The target is a methyltransferase from Thermotogae, possibly a single domain of it: MGRITHKGIMEVEGNGIPERDKARQQVLARINELTSGDPDVYLSIDALAGELNMMRYELFDILNFLQGEGLVRILSRMSVAIINRD

The starting binder is a nanobody, numbered sequentially along its chain: QVQLVETGGGLVQPGGSLRLSCTASGFTVNDYHMNWVRQAPGKGLEWLSLIPPGSDSASYADSVKGRFTISRDNAKNTLYLQMNSLQPDDTAVYFCARPKNSFIILGFPSHMHWGQGTQVTVSS

Structure prediction before any mutation:
């Protein structure tokens, strides 16, 4: 069994697993809203998990996926920022 | 209305100490990530320290770690910065800052409410 890459996960999930895709989109949308797309704004992971009614590990799994997409940057166990293009 | 008022700045000799105060009104200090930030003459903003809501687990920039201590007094709704072993490079205007909401830890400059600042001058 070969290692599943981030790109490979996207292809498998894109074929009818909308629930995970929806949660990922929801989290990204909220981070973008709270930061106004500004990468110099650092958000509390604990506050975000509480608002989204998620366990911390569930949110962290989503954040890891989004970081793999180059959309967010996990700064510490406690904070996350959006990634914008130049 | 959110208001932050810094006091306690002044002129001090190298090696000296000062305690800055930040009195808050219009919000509860313990509900936000409260921050101290400084701006030296002709330079940009430098983050110094923060204290999380409901916790005494403070964080510090490397430049001030071991010399500066952030604290708060919830009964007085006041944030403090104890500054020890001051050096000329610590000369700056010091601001306390609250993020625009409780989800934000730090975000410059448009994402923060700022006080007017208090001048600290370290000179022999």

However plausible, the structures and binding effects described here are computed, not measured.

Binder residue F108 lies in the CDR3 loop, with no contacts to assign because the starting design has no reliable placement on the target. If F108→S were adopted, would it be worth keeping?

Prediction: Yes, modelled binding improves greatly, and this mutant becomes the running best. S108 hydrogen-bonds to target D38. A small hydroxyl side chain probably suits this acidic target loop better than a bulky, oily ring.

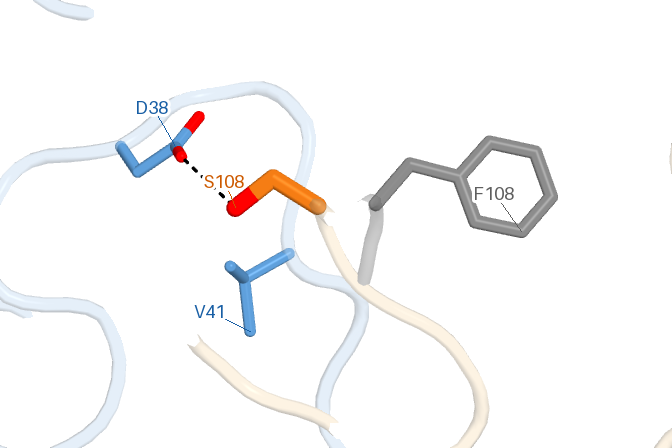
F108→S near target D38 and V41, with the old side chain gray, the new one orange and target residues blue. Dashes in these pictures mark polar contacts in a single prediction; only those that persist from model to model count as bonds in the text.

In the binder's CDR1, H33 only grazes target S44. Is the H33→M mutant an upgrade or a downgrade?

Prediction: A large downgrade, so H33 stays. The binder no longer settles into a dependable position. So faint a contact does not explain the loss, though histidine may help support the binder's own loops.

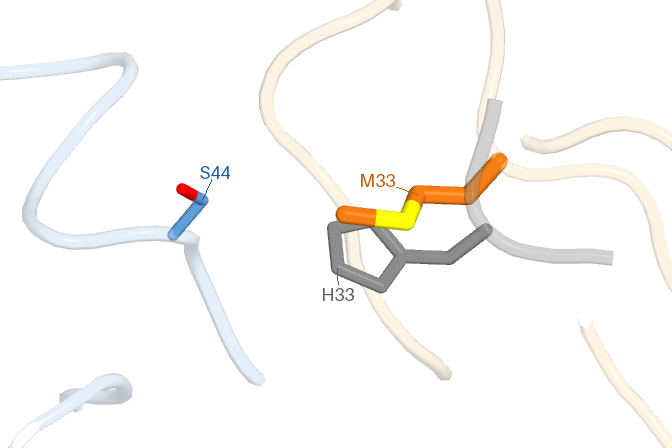
H33→M beside target S44.

S102, in CDR3, brushes against target A47. How would you characterise the impact of S102→W on the bound state?

Prediction: The modelled complex is destabilised, and serine is retained. Despite its size, tryptophan makes only the same glancing contact with A47, so it may add bulk that the loop must accommodate for no return.

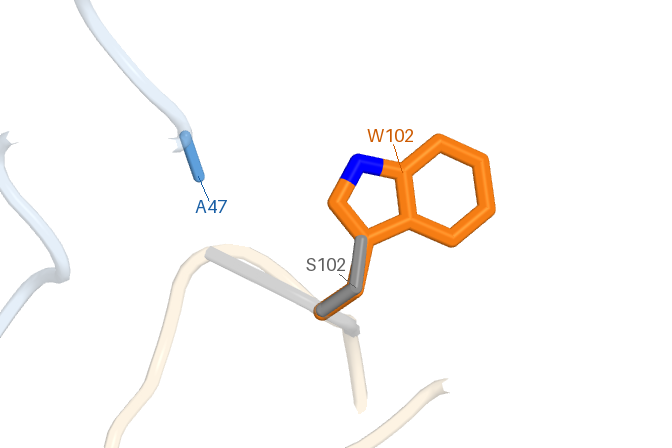
S102→W beside target A47.

The CDR3 residue I104 rests against target V41. Does I104→G favour binding or disfavour it?

Prediction: It strongly disfavours computed binding and is dropped. No trustworthy bound arrangement remains. Glycine removes the hydrophobic side chain and makes the backbone more flexible, and either change could unsettle this part of the loop.

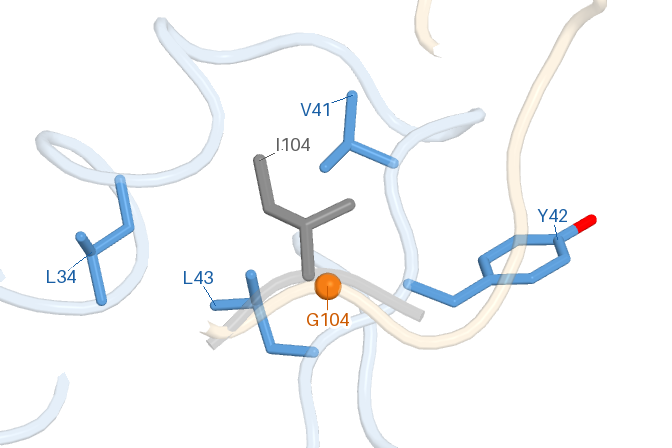
I104→G with target L34, V41, Y42 and L43.

Further along CDR3, H111 hydrogen-bonds to the backbone of target T35 and lies against target D38 and V41. Is binding preserved, improved or reduced following H111→Q?

Prediction: Modelled binding is sharply reduced, leaving the running best unchanged. The mutant cannot be placed with confidence. Glutamine can form hydrogen bonds too, which suggests that polarity is not enough without the flat, rigid shape of a ring.

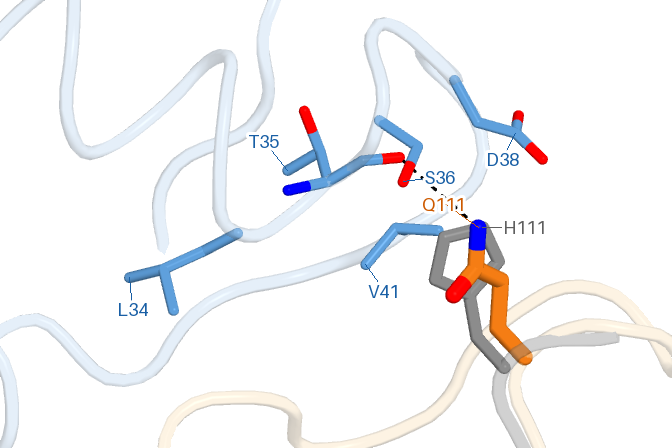
H111→Q with target T35, D38 and V41.

H111→Y puts a larger ring in place of the binder histidine that meets target T35, D38 and V41. Would this replacement be worth keeping?

Prediction: Not especially; expected binding barely changes, and H111 stays. Tyrosine keeps the hydrogen bond to the T35 backbone and lies against T35 as well as D38 and V41. Another aromatic side chain with a hydrogen-bond donor can apparently do the same job.

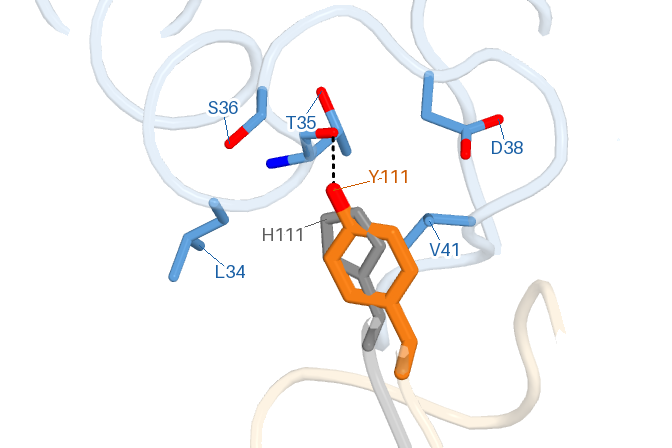
H111→Y with target T35, D38 and V41.

H111→G removes the binder side chain that bonds to target T35 and leans on D38 and V41. Is this mutant an upgrade or a downgrade?

Prediction: A steep downgrade, and it is set aside. The binder's position on the target becomes uncertain, probably because glycine supplies neither the side-chain hydrogen bond nor the packing surface.

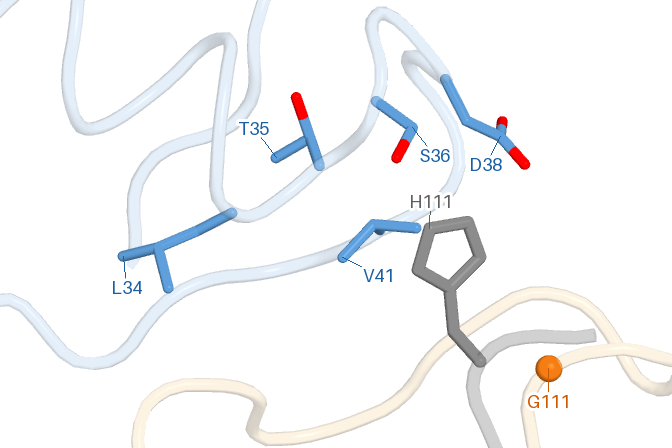
H111→G near target T35, D38 and V41.

What does H111→L do to the bound state, exchanging the polar ring beside target T35, D38 and V41 for a branched hydrocarbon?

Prediction: It greatly destabilises the modelled complex, so histidine is kept. Leucine still touches V41 but loses the T35 hydrogen bond and the D38 contact. Taken together, the replacements here suggest a need for both a flat ring and a polar group that reaches the target backbone.

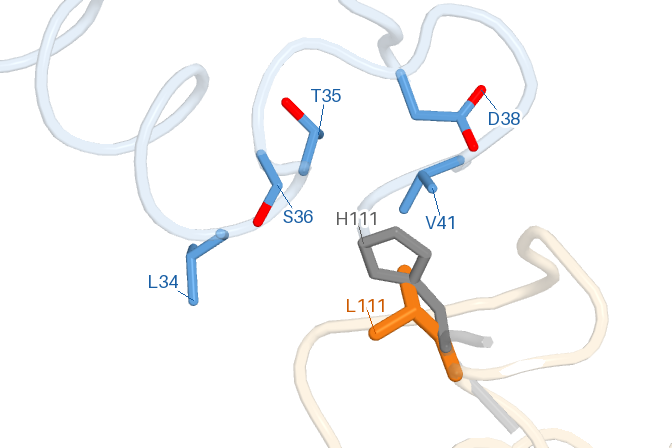
H111→L near target T35, D38 and V41.

Back in CDR1, H33 has just its light contact with target S44. Does H33→S favour binding or disfavour it?

Prediction: It disfavours modelled binding, and the running best stands. S33 makes no lasting contact with the target. Since both a small polar residue and methionine fall short, the histidine ring may have a structural role that its target contact does not reveal.

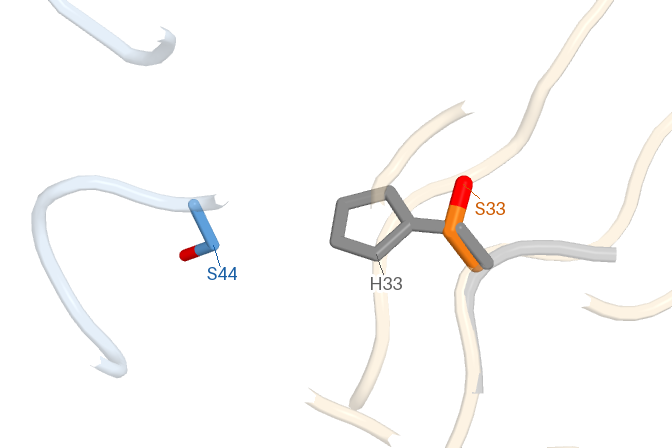
H33→S beside target S44.

In CDR3, F103 sets its ring against L34, A47, L48 and E51 in the target's helices, while its backbone hydrogen-bonds to that of target S44. Is binding preserved, improved or reduced following F103→W?

Prediction: Computed binding is greatly reduced, and F103 remains in the running best. The mutant finds no convincing position on the target. Tryptophan's double ring is probably too large for the mostly hydrophobic space between these helices.

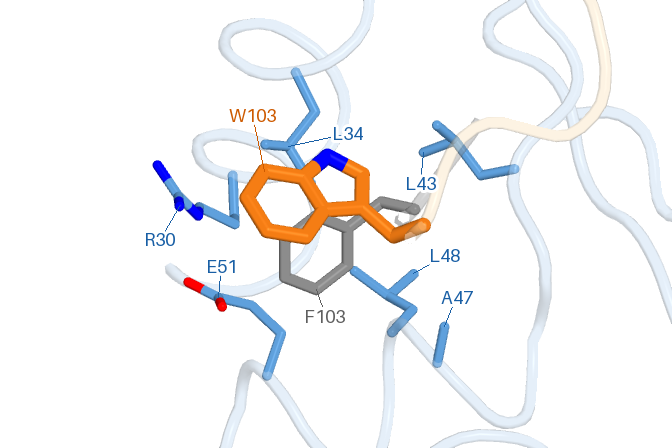
F103→W among target L34, A47, L48 and E51.

S102→P constrains the CDR3 backbone where serine skims target A47. If it were adopted, would it be worth keeping for binding purposes?

Prediction: Not particularly; expected binding is about the same, and S102 is carried forward. Proline makes the same marginal contact with A47. The serine hydroxyl therefore seems dispensable, and compactness may be what separates these two residues from tryptophan.

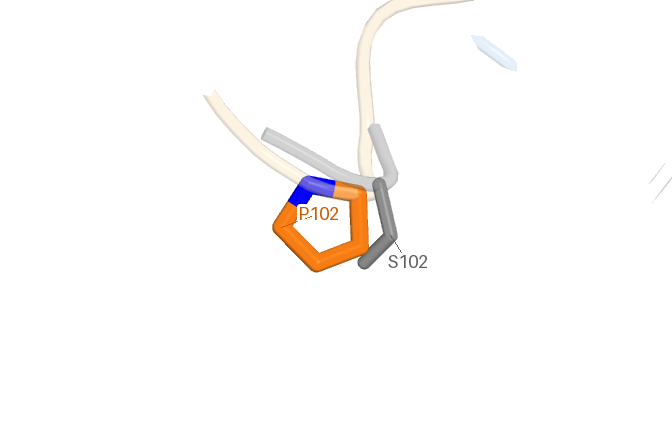
Close-up of S102→P, with no target residue near enough to be drawn.

L106, in CDR3, forms a hydrogen bond between its own backbone and that of target Y42. For binding to the target, is the L106→F mutant an upgrade or a downgrade?

Prediction: An upgrade in computed binding, making this the new running best. F106 keeps the bond to Y42, and binder S108 gains a backbone-to-backbone hydrogen bond with target D40. The ring adds no target contact of its own, so it may act indirectly by settling the neighbouring stretch of the loop.

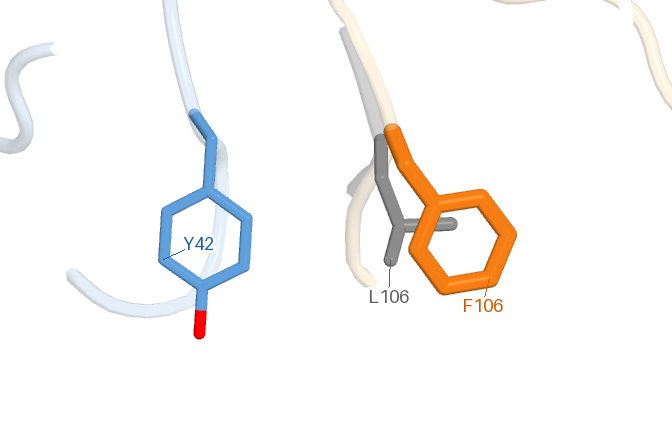
L106→F beside target Y42.

Binder F103 now lies against target L34, A47 and E51, with its backbone still bonded to target S44. How would you characterise the impact of F103→Y, which adds a hydroxyl to the tip of the ring?

Prediction: The modelled bound state is destabilised, so the replacement is not taken up. Tyrosine touches the same residues and keeps the S44 bond, and the contacts alone do not account for the decline. One possibility is that the hydroxyl crowds this largely oily patch, or gives up water there without finding a new partner.

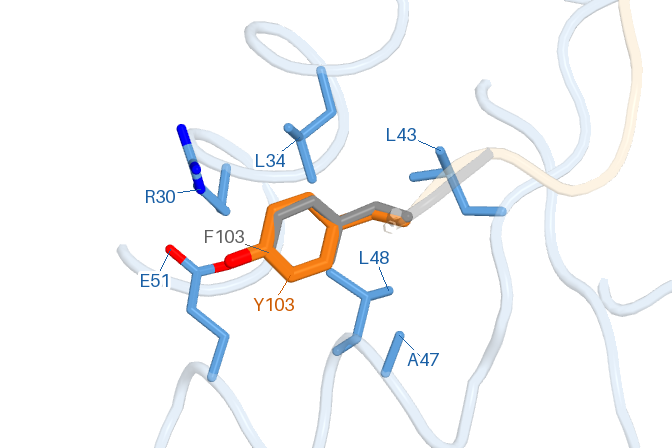
F103→Y among target L34, A47 and E51.

The CDR3 residue I105 pairs its backbone with that of target Y42 and rests its side chain on target L43, S44 and S79. Does I105→L favour binding or disfavour it?

Prediction: It disfavours expected binding, and isoleucine stays. Leucine retains the Y42 bond and all the same neighbours, so no lost contact explains the result. Isoleucine branches closer to the backbone, which may give a better local fit or help hold this stretch in an extended shape.

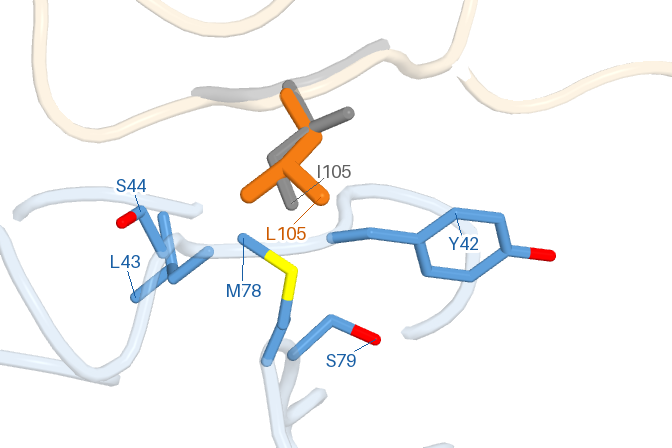
I105→L with target Y42, L43, S44 and S79.

I105→R brings a long, positively charged side chain to the binder position that bonds to target Y42 and touches L43, S44 and S79. Is binding preserved, improved or reduced?

Prediction: Modelled binding is roughly preserved, and the running best keeps I105. Arginine maintains the existing contacts, reaches target M78 and hydrogen-bonds to target S79. Its flexible hydrocarbon stem can apparently stand in for isoleucine, while the added contacts may only offset the cost of confining a long, charged side chain.

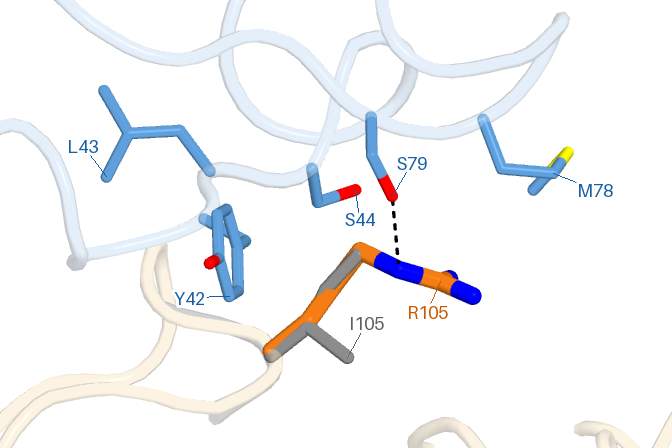
I105→R with target Y42, L43, S44, M78 and S79.

I105→F places an aromatic ring where the binder's isoleucine meets target L43, S44 and S79, next to the backbone bond with Y42. Would it be worth keeping?

Prediction: No, computed binding falls steeply, and I105 is retained. The complex no longer has a well-defined arrangement. A broad, rigid ring probably cannot bend around the target surface as arginine can, and it may push the paired backbones apart.

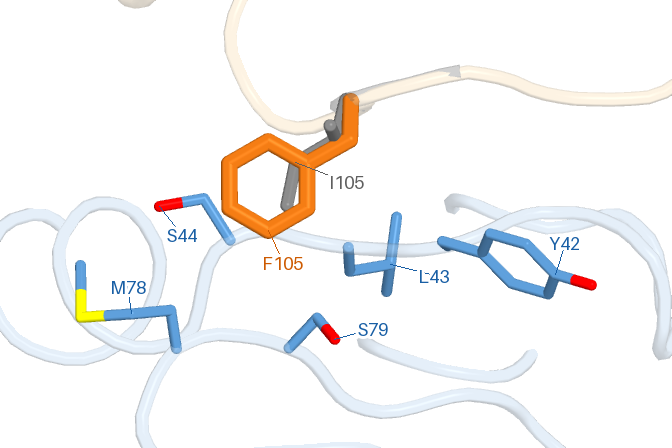
I105→F with target Y42, L43, S44 and S79.

Binder F106 engages the target through its backbone hydrogen bond with Y42. Is the F106→D mutant an upgrade or a downgrade?

Prediction: A major downgrade, so phenylalanine stays. The Y42 bond survives, and binder S108 even comes to lie against target D40, so the contacts do not explain the loss. Aspartate may be repelled by the nearby acidic target residues D38 and D40, or may support the loop less well than hydrophobic leucine or phenylalanine.

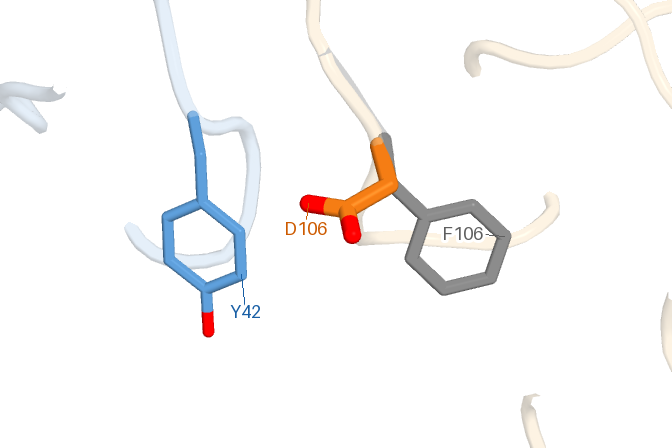
F106→D beside target Y42.

In the running best, S108 hydrogen-bonds to target D38 and shares a backbone bond with target D40. What impact does S108→R have on the bound state?

Prediction: The modelled complex is strongly destabilised, and serine is kept. Arginine forms salt bridges with both D38 and D40, but these take the place of serine's bonds, and binder H111 loses its hydrogen bond to the target T35 backbone. Matching the charge seems not to repay that disruption. As phenylalanine also fares poorly here, small size may matter more than charge.

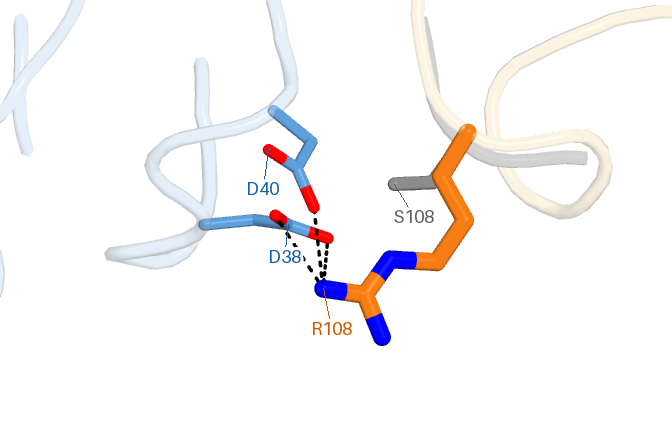
S108→R with target D38 and D40.

F103→I swaps the binder ring that touches target L34, A47 and E51 for a smaller, branched side chain, at the position whose backbone bonds to target S44. Does it favour binding or disfavour it?

Prediction: It favours computed binding, and this mutant becomes the running best. I103 keeps those contacts and also reaches target L43 and L48. Elsewhere, binder N101 comes to rest on target L34, although binder S108 gives up its backbone bond with D40. Isoleucine probably nestles among the target's leucines more closely than any of the three aromatic rings.

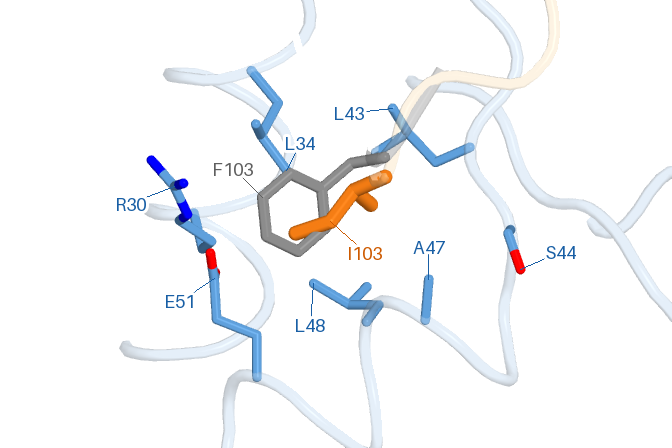
F103→I among target L34, L43, S44, A47, L48 and E51.

The best design overall carries F108→S, L106→F and F103→I, has a confidently modelled interface, and is predicted to bind far better than the starting nanobody: QVQLVETGGGLVQPGGSLRLSCTASGFTVNDYHMNWVRQAPGKGLEWLSLIPPGSDSASYADSVKGRFTISRDNAKNTLYLQMNSLQPDDTAVYFCARPKNSIIIFGSPSHMHWGQGTQVTVSS

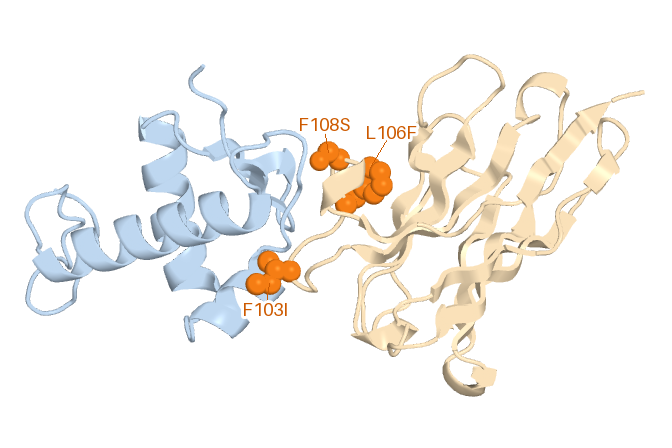
The whole final complex, with the target pale blue, the binder pale orange and the side chains that differ from the start shown as orange spheres.

What does this target want from a binder?

The predictions favour an interface carried by CDR3. The backbone at binder positions 103, 105 and 106 hydrogen-bonds to the backbone of target S44 and Y42, with hydrophobic side chains arranged around this pairing. Isoleucine does best at 103, among target L34, L43, A47 and L48. It also suits 104, against target V41 and L43, and 105, where arginine is a comparable alternative. At 106, phenylalanine is preferred to leucine, perhaps for its effect on the loop.

Towards the target's acidic loop, the predictions favour a small hydrogen-bonding residue, serine, at binder position 108 to meet D38. At 111 they favour a ring that can bond to the target T35 backbone, either histidine or tyrosine. At the binder's margins, histidine is best left at 33, and a compact serine or proline serves at 102.

The modelled results argue against extra bulk at 102 and 103, leucine or especially phenylalanine at 105, glycine at 104, and aspartate at 106. They also disfavour glycine, glutamine and leucine at 111, and large side chains at 108, even one that forms salt bridges with the target.